# Tuning an antibody Fv against a nematode dynein light chain

The target is dynein light chain from Ascaridoidea: MEQKLRVSLTVSKMTSDMEQDAIACAKIAAVKYQSKSDIAAYVREQFDKRYMPRWHCIVADDFGYSVVPDPMNYICFELGSYGVLLFKSG

The starting Fv, numbered sequentially along each chain, is: VH: QVQLVESGGGVVQPGRSLRLSCAASGFTFSLYAIHWVRQAPGKGLEWVAVMIAGGSRADYVDSVKGRFTISRDNSKNTLYLQMNRLRAEDTAVYYCARLVPYDDDDDDDDGDDSGDVWGQGTTVTVSS VL: DIQMTQSPSSLSASVGDRVTITCRASQGDLEYLGWYQQKPGKAPKRLIYAADNLASGVPSRFSGSGSGTEFTLTISSVQPEDFVTYYCLQLESPPNTFGGGTKVEIK

Backbone model:
Amino acid sequence: MEQKLRVSLTVSKMTSDMEQDAIACAKIAAVKYQSKSDIAAYVREQFDKRYMPRWHCIVADDFGYSVVPDPMNYICFELGSYGVLLFKSG
Amino acid sequence: QVQLVESGGGVVQPGRSLRLSCAASGFTFSLYAIHWVRQAPGKGLEWVAVMIAGGSRADYVDSVKGRFTISRDNSKNTLYLQMNRLRAEDTAVYYCARLVPYDDDDDDDDGDDSGDVWGQGTTVTVSS
Amino acid sequence: DIQMTQSPSSLSASVGDRVTITCRASQGDLEYLGWYQQKPGKAPKRLIYAADNLASGVPSRFSGSGSGTEFTLTISSVQPEDFVTYYCLQLESPPNTFGGGTKVEIK
């Protein structure tokens, strides 16, 4: 099983299914890609394809943020050492 | 291999109902937003509705709101369009389509190309 | 809601001509604009995605350009199989919308 990346939710304003998808996409991307930029791009692209544009994703070790997402289209969580912010706005 | 197949079209009288089906194969259906697009005889393409992955949200063109309901059954890899109170102007070929904003060129996870997929269409004729 | 105005509605060209088709969005700053080709009796086929990206398997004579609200499909040298109908589609925001279409006819 793992080599498990530990997940810790900071904020979740989305459906349970979307939340599970965001975490799963980030886990898959973290296995497939080395760079944080590639991880963020994968997660964003999956959400654009699954839930319609326009999604934005930040992956970093530590960061501050201020965003005004569309209602129910917003999640921030930790995956291992990564912080992941994913939201829809536009 | 990657395929969408529509069915359920036919000739119906105004005011009646019809349910279209769209069967998916060759890709992981549950991971995609799927659309209905229609084309009236001799006319252009009209987007009708979308169902997002997971099935929790749908959007419709204004002319069908309150009359049409899009739904999906991921266990059967099937998208549906329930069309109620049909009108003559609903006469069209109805296409089921997987429309993606990007080609990601990664087809090894779901066994397909990553681009758009269109069905062949099913014809709905509403005549009095 | 975003409306797409496509022009011209039809045009005539000879094999080898350069053809340009335009779409204008009523509002927004669009990124996810696609161009589609449709042969009679067939489902549409995507040519361009995200304004300027050539879809896999599409001949290089097709190209897309534009940003914001103004978008262009160009066929650099029209071939016999290109005398069909073209549509733009915005995938930015539901309700998604097609342009009215452009029929390219042989002169």

Nothing here has been assayed, so all structures and effects on binding are a model's predictions.

## Around target Y51, M52 and R54

The first mutant pairs the antibody's heavy-chain I52Q with its light-chain E92D. I52, in CDR-H2, rests on target Y51, while E92, in CDR-L3, forms a salt bridge with target R54. The pair is predicted to enhance affinity and becomes the template, the best design so far and the basis for further mutants. D92 keeps the bridge, and Q52 adds a hydrogen bond to the Y51 backbone while still packing there. Heavy-chain V50 now reaches target M52, and heavy-chain R57 reaches target M18 and M72. These added contacts probably explain the gain.

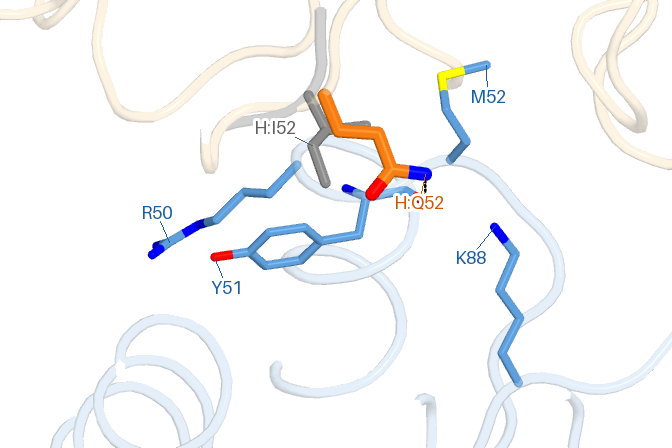
Heavy-chain I52Q beside target R50, Y51, M52 and K88, with the old side chain gray, the new one orange and target residues blue. Only one of the repeated predictions is pictured each time, with dashes for its possible hydrogen bonds; the description keeps to bonds found in a majority of the models.

Light-chain D92E restores the longer acid opposite target R54, and light-chain N96F enlarges a residue that grazes target M52. In silico, this should lower affinity sharply. The bridge survives and F96 packs on M52, but heavy-chain H35 loses that methionine, suggesting that the new ring crowds it out.

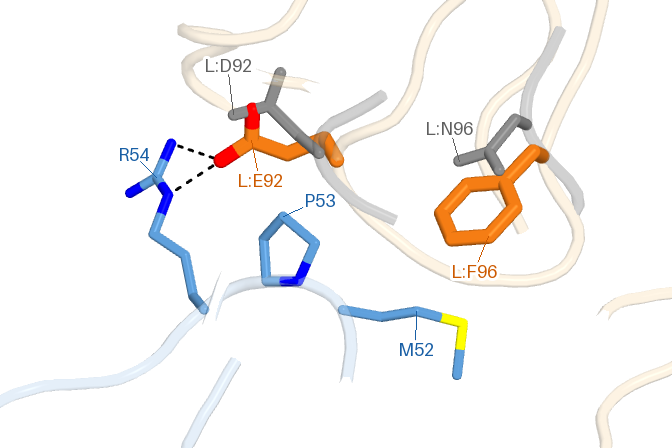
Light-chain D92E and N96F near target M52, P53 and R54.

## Along target R44 to P53

Heavy-chain L31V and A53G shrink residues lying against target R50. With them come light-chain Y32E, at a tyrosine that hydrogen-bonds to target R44 and D48, and light-chain L91E, at the fringe of target M52 and P53. Honestly, this mutant looks like a big step backward in the model, which cannot place it confidently. Added acids near D48 may be repelled, though no substitution can be singled out.

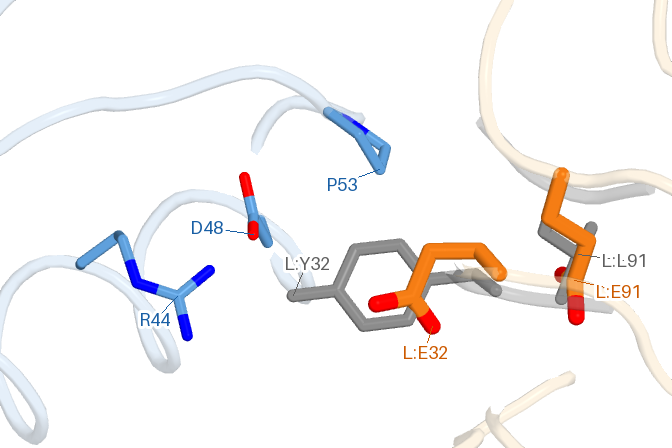
Light-chain Y32E and L91E, laid onto the template's pose, with target R44, D48 and P53.

The next mutant combines heavy-chain A33Q and V100W with light-chain Y32I and N96M. A33 lies close to target K49, R50 and M52, V100 packs on K49, Y32 bonds to R44 and D48, and N96 skirts M52. The set greatly reduces predicted affinity and yields no reliable complex. Extra bulk near K49 and the missing tyrosine are both plausible causes.

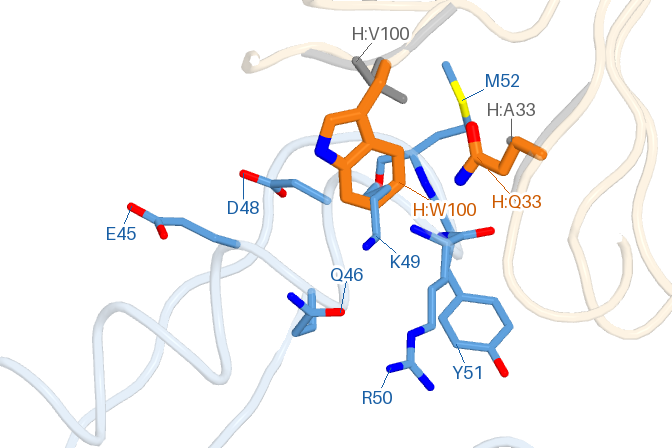
Heavy-chain A33Q and V100W, laid onto the template's pose, with target D48, K49, R50 and M52.

## The heavy-chain loops and their neighbours

Heavy-chain R57I replaces an arginine that packs on target M18 and M72 and hydrogen-bonds to N73 and the M72 backbone. It comes with heavy-chain V100M, beside target K49. In silico, these should lower affinity. M100 still meets K49, but I57 has no lasting contact, probably because it lacks arginine's reach and hydrogen-bond donors.

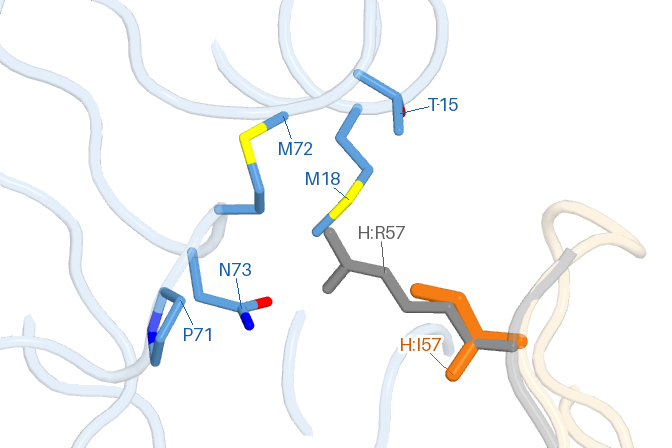
Heavy-chain R57I with target M18, M72 and N73.

In CDR-H1, heavy-chain L31Q changes a residue resting on target R50, and heavy-chain I34M one with no stable target contact. Honestly, the mutant looks like an improvement in the model, and it becomes the template. Q31 still packs on R50, and heavy-chain A33 now packs on target M52. Glutamine may suit a charged neighbour better than leucine does, or M34 may reseat the loop.

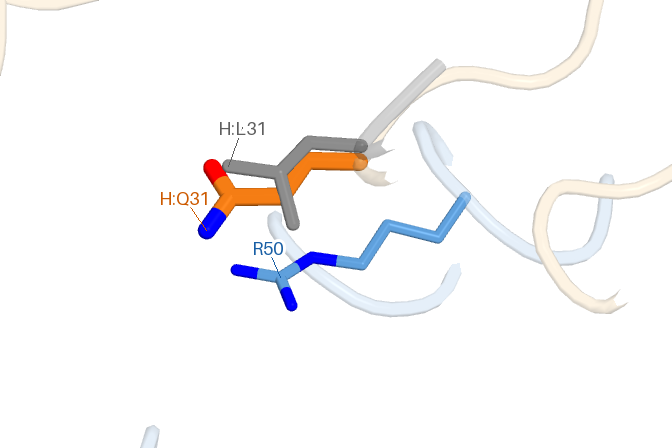
Heavy-chain L31Q against target R50.

Heavy-chain Q31N shortens that contact with target R50, while light-chain D92F replaces the salt-bridge partner of target R54. The substitutions reduce predicted affinity. N31 gains a hydrogen bond to R50 and F92 packs on target R54 and G90, but the bridge disappears, as does the bond from light-chain Y32 to target R44. The new contacts apparently do not repay these losses.

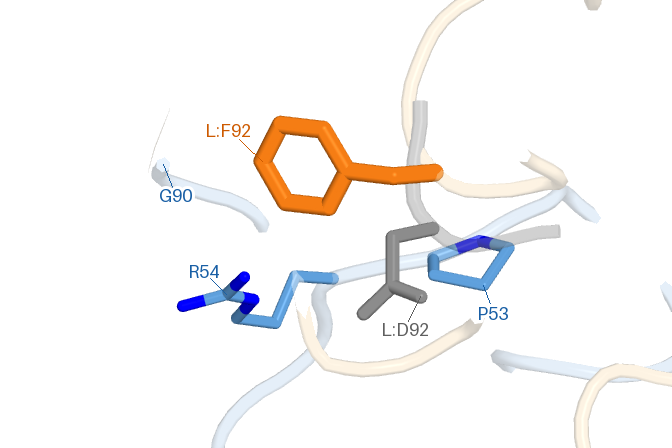
Light-chain D92F with target P53, R54 and G90.

Heavy-chain A53L, Y102S and D104G arrive with light-chain D92G. A53 nestles against target R50 and Y51, Y102 packs on target E45 and K49 and bonds to nearby backbone, and D104 and D92 form salt bridges with target K49 and R54, respectively. In silico, affinity should fall steeply, and no binding position is trustworthy. Stripping charge pairs while enlarging a close-fitting alanine may be too disruptive.

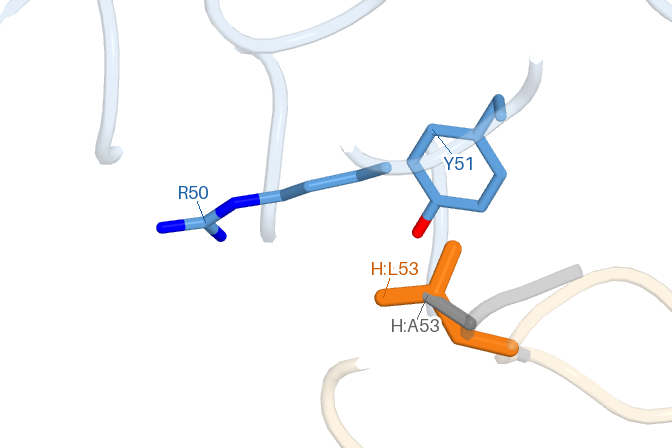
Heavy-chain A53L beside target R50 and Y51.

Heavy-chain H35I alters a residue packed on target M52, and heavy-chain R57V one that reaches target M18, M72 and N73. Honestly, the prediction looks like a step backward. Neither replacement holds a target contact, suggesting that these short, branched side chains cannot span the gaps.

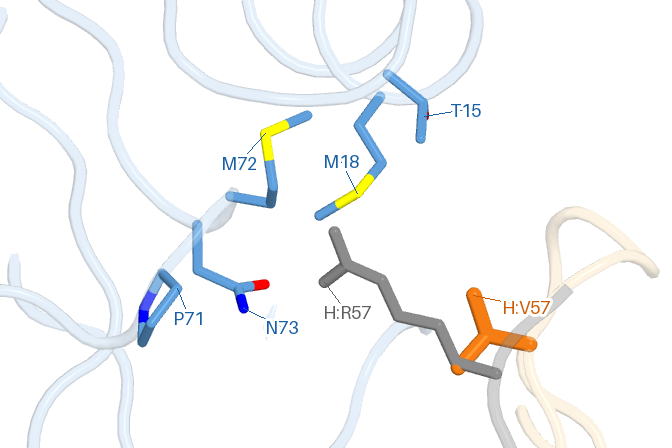
Heavy-chain R57V with target M18, M72 and N73.

## CDR-H3 and the light-chain loops

Heavy-chain G54S and D108T accompany light-chain L91I and P94R. G54 brushes target D17 and Y51, D108 has no regular partner, L91 and P94 skim target M52, and L91 also skims P53. The combination reduces computed affinity. S54 packs on D17 and Y51, and R94 packs on M52 and bonds to the P53 backbone, while I91 and T108 change little. However, R94 brings positive charge near target K88, and heavy-chain R57 loses M18 and its bond to M72, which together may outweigh the gains.

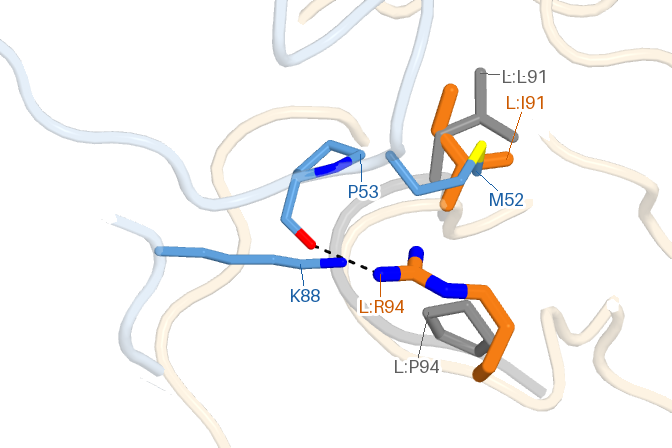
Light-chain P94R and L91I with target M52, P53 and K88.

Heavy-chain Y32W and P101Q change residues that pack on target K49, with P101 also covering D48. They come with heavy-chain D108V, off the interface, and light-chain P94L, at the edge of target M52. In silico, this should lower affinity substantially. W32 keeps K49, L94 remains marginal, and V108 finds target K32, Y33 and Y42. Yet Q101 and heavy-chain V100 both disengage, so the rigid proline may be what holds CDR-H3 against the target helix.

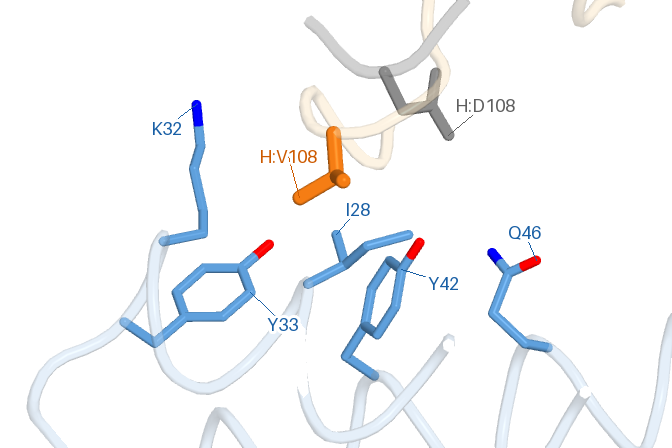
Heavy-chain D108V with target K32, Y33 and Y42.

Heavy-chain Y102D replaces the ring that packs on target E45 and K49 and bonds to the backbone of E45 and Q46. Alongside are light-chain E31Y, loosely near target R44 and R54, light-chain L33F, with no stable contact, and light-chain N96V, bordering target M52. Honestly, this looks like a predicted improvement, and it becomes the template. D102 forms a salt bridge with R44, and heavy-chain Y32 gains a hydrogen bond to K49. These bonds may outweigh repulsion between D102 and E45. The light-chain replacements hardly touch the target, though they could help indirectly.

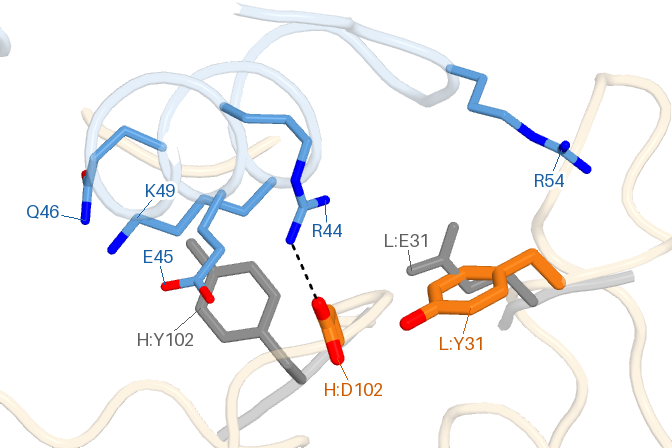
Heavy-chain Y102D and light-chain E31Y with target R44, E45, K49 and R54.

Light-chain D29I, Y31L, Y32R and L91I come next. D29 makes a backbone hydrogen bond with target R54, Y31 grazes R54, Y32 engages target R44, D48 and P53, and L91 lies near M52 and P53. The substitutions strongly reduce predicted affinity, leaving the complex uncertain. Losing Y32 is again a suspect, and an arginine there could repel R44.

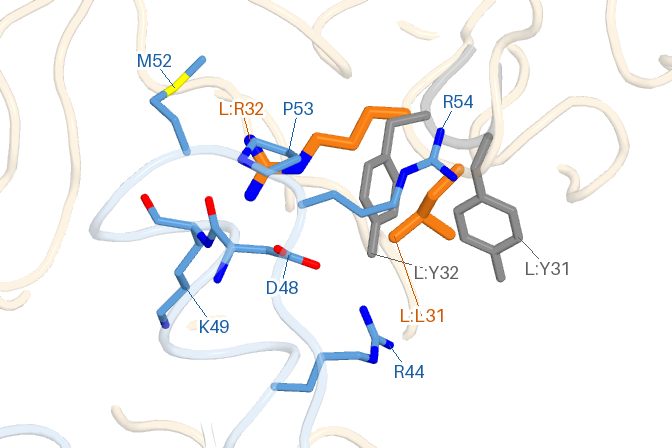
Light-chain Y32R and Y31L, laid onto the template's pose, with target R44, D48, P53 and R54.

## Across target K49 to R54

Heavy-chain A33Q, V50W, A53E and R57H are tried together. A33 and A53 bond backbone to backbone with target K49 and R50, respectively, V50 packs on target M52, and R57 reaches M18, M72 and N73. In silico, these should lower affinity markedly, and the model settles on no convincing arrangement. Larger side chains may prevent the close approach that backbone pairing requires.

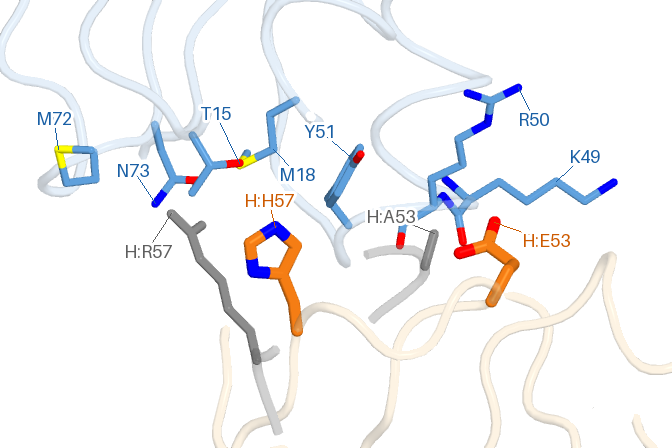
Heavy-chain R57H and A53E with target M18, R50, Y51, M72 and N73.

Heavy-chain H35G removes a ring from target M52, and light-chain D92Q neutralizes the partner of target R54. Honestly, the modelled result looks like a major step backward. G35 loses contact, Q92 only packs on R54, and heavy-chain Y32 loses its bond to K49. A gap beside M52 and the broken salt bridge probably both cost.

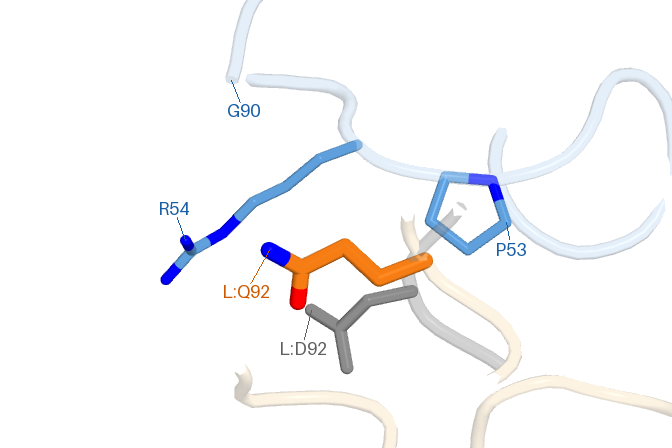
Light-chain D92Q with target P53, R54 and G90.

Heavy-chain P101Q replaces the proline lying on target D48, K49 and P53, while light-chain Y32W replaces the tyrosine bonded to R44 and D48. The pair is expected to reduce affinity. Q101 again disengages. W32 packs on D48 and P53 but makes no hydrogen bond, presumably for want of tyrosine's hydroxyl.

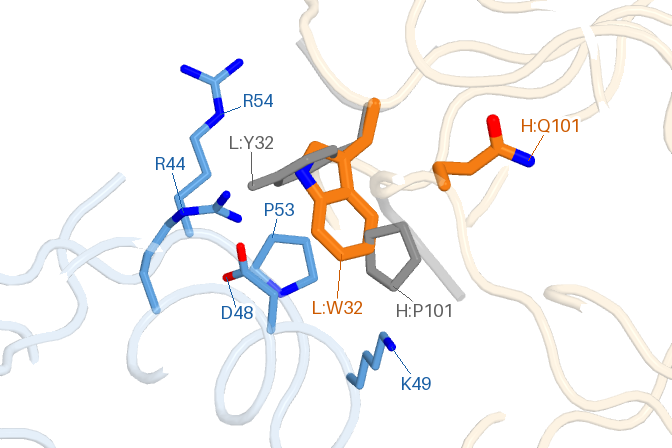
Light-chain Y32W and heavy-chain P101Q with target R44, D48, K49 and P53.

Light-chain Y32W, at the same contact with target R44, D48 and P53, is now paired with heavy-chain S114Y, where the serine has no stable partner. In silico, this should lower affinity greatly. The Fv binds in a different pose, with W32 on target V68 and P71 and bonded to the P69 backbone. Since W32 stays put in the previous mutant, it is unlikely to explain the move alone.

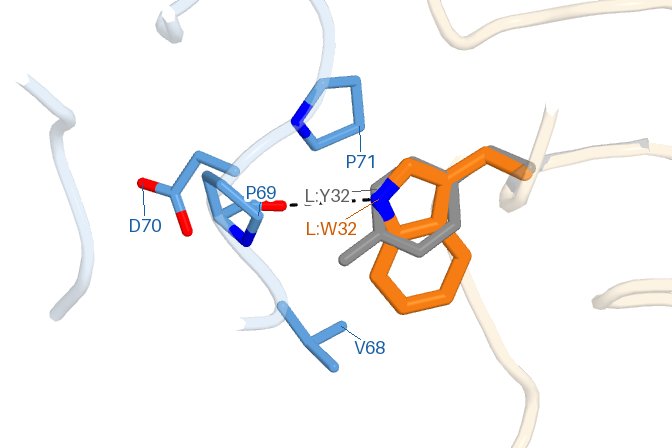
Light-chain Y32W, with the old binder laid onto the new pose, near target V68, P69 and P71.

Heavy-chain A33N and R57G join light-chain Y31H and D92E. A33 meets target K49 and M52, R57 reaches M18, M72 and N73, Y31 grazes R54, and D92 bridges to R54. Honestly, this looks like a large step backward in predicted affinity. N33 adds bonds to the D48 and K49 backbone, E92 keeps the bridge, and H31 stays peripheral. However, G57 contacts nothing and heavy-chain D102 loses its bridge to R44, losses that probably dominate.

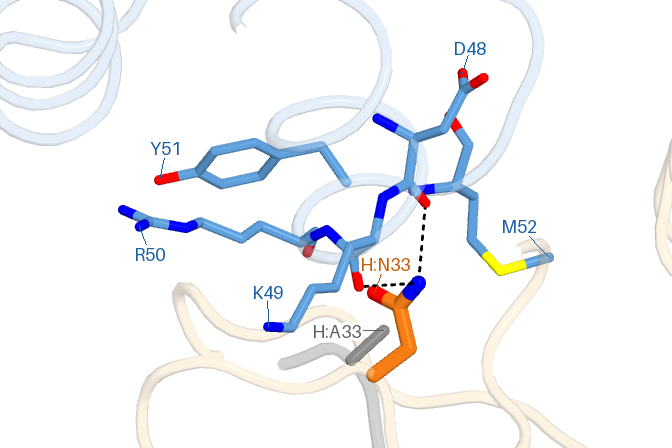
Heavy-chain A33N with target D48, K49, R50 and M52.

## What this target wants

The best design carries heavy-chain L31Q, I34M, I52Q and Y102D with light-chain E31Y, L33F, E92D and N96V. It is predicted to bind far better than the starting Fv, with a confidently modelled interface.

Its sequence is: VH: QVQLVESGGGVVQPGRSLRLSCAASGFTFSQYAMHWVRQAPGKGLEWVAVMQAGGSRADYVDSVKGRFTISRDNSKNTLYLQMNRLRAEDTAVYYCARLVPDDDDDDDDDGDDSGDVWGQGTTVTVSS VL: DIQMTQSPSSLSASVGDRVTITCRASQGDLYYFGWYQQKPGKAPKRLIYAADNLASGVPSRFSGSGSGTEFTLTISSVQPEDFVTYYCLQLDSPPVTFGGGTKVEIK

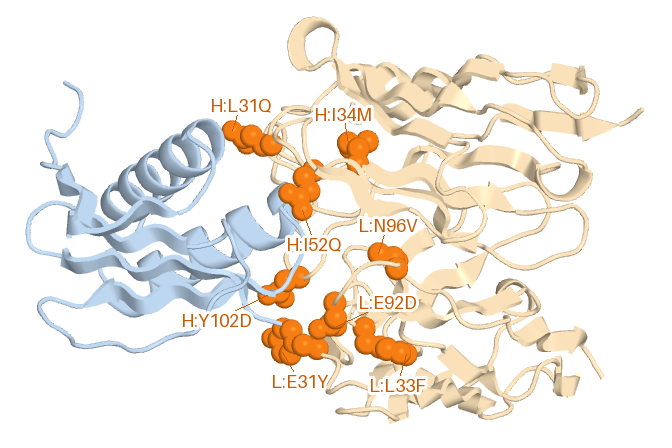
The final complex, with the target pale blue, the binder pale orange and side chains that differ from the start as orange spheres.

Every mutant changes several residues, so preferences at single positions remain inferences. The predictions favor a close fit to the end of the target's R44–Y51 helix and the residues just beyond. On the heavy chain, that means small A33 and A53 for backbone pairing, Q31 against target R50, Y32 on K49, Q52 on Y51, H35 and V50 around M52, and P101 over D48, K49 and P53.

Around this core, the predictions favor acids facing the target's arginines: heavy-chain D102 for R44 and light-chain D92 for R54. They also favor the ring and hydroxyl of light-chain Y32 and the long reach of heavy-chain R57 toward target M72 and N73, since every mutant replacing either fares worse. They argue against crowding M52, adding positive charge near target K88, and trading established polar bonds for extra packing.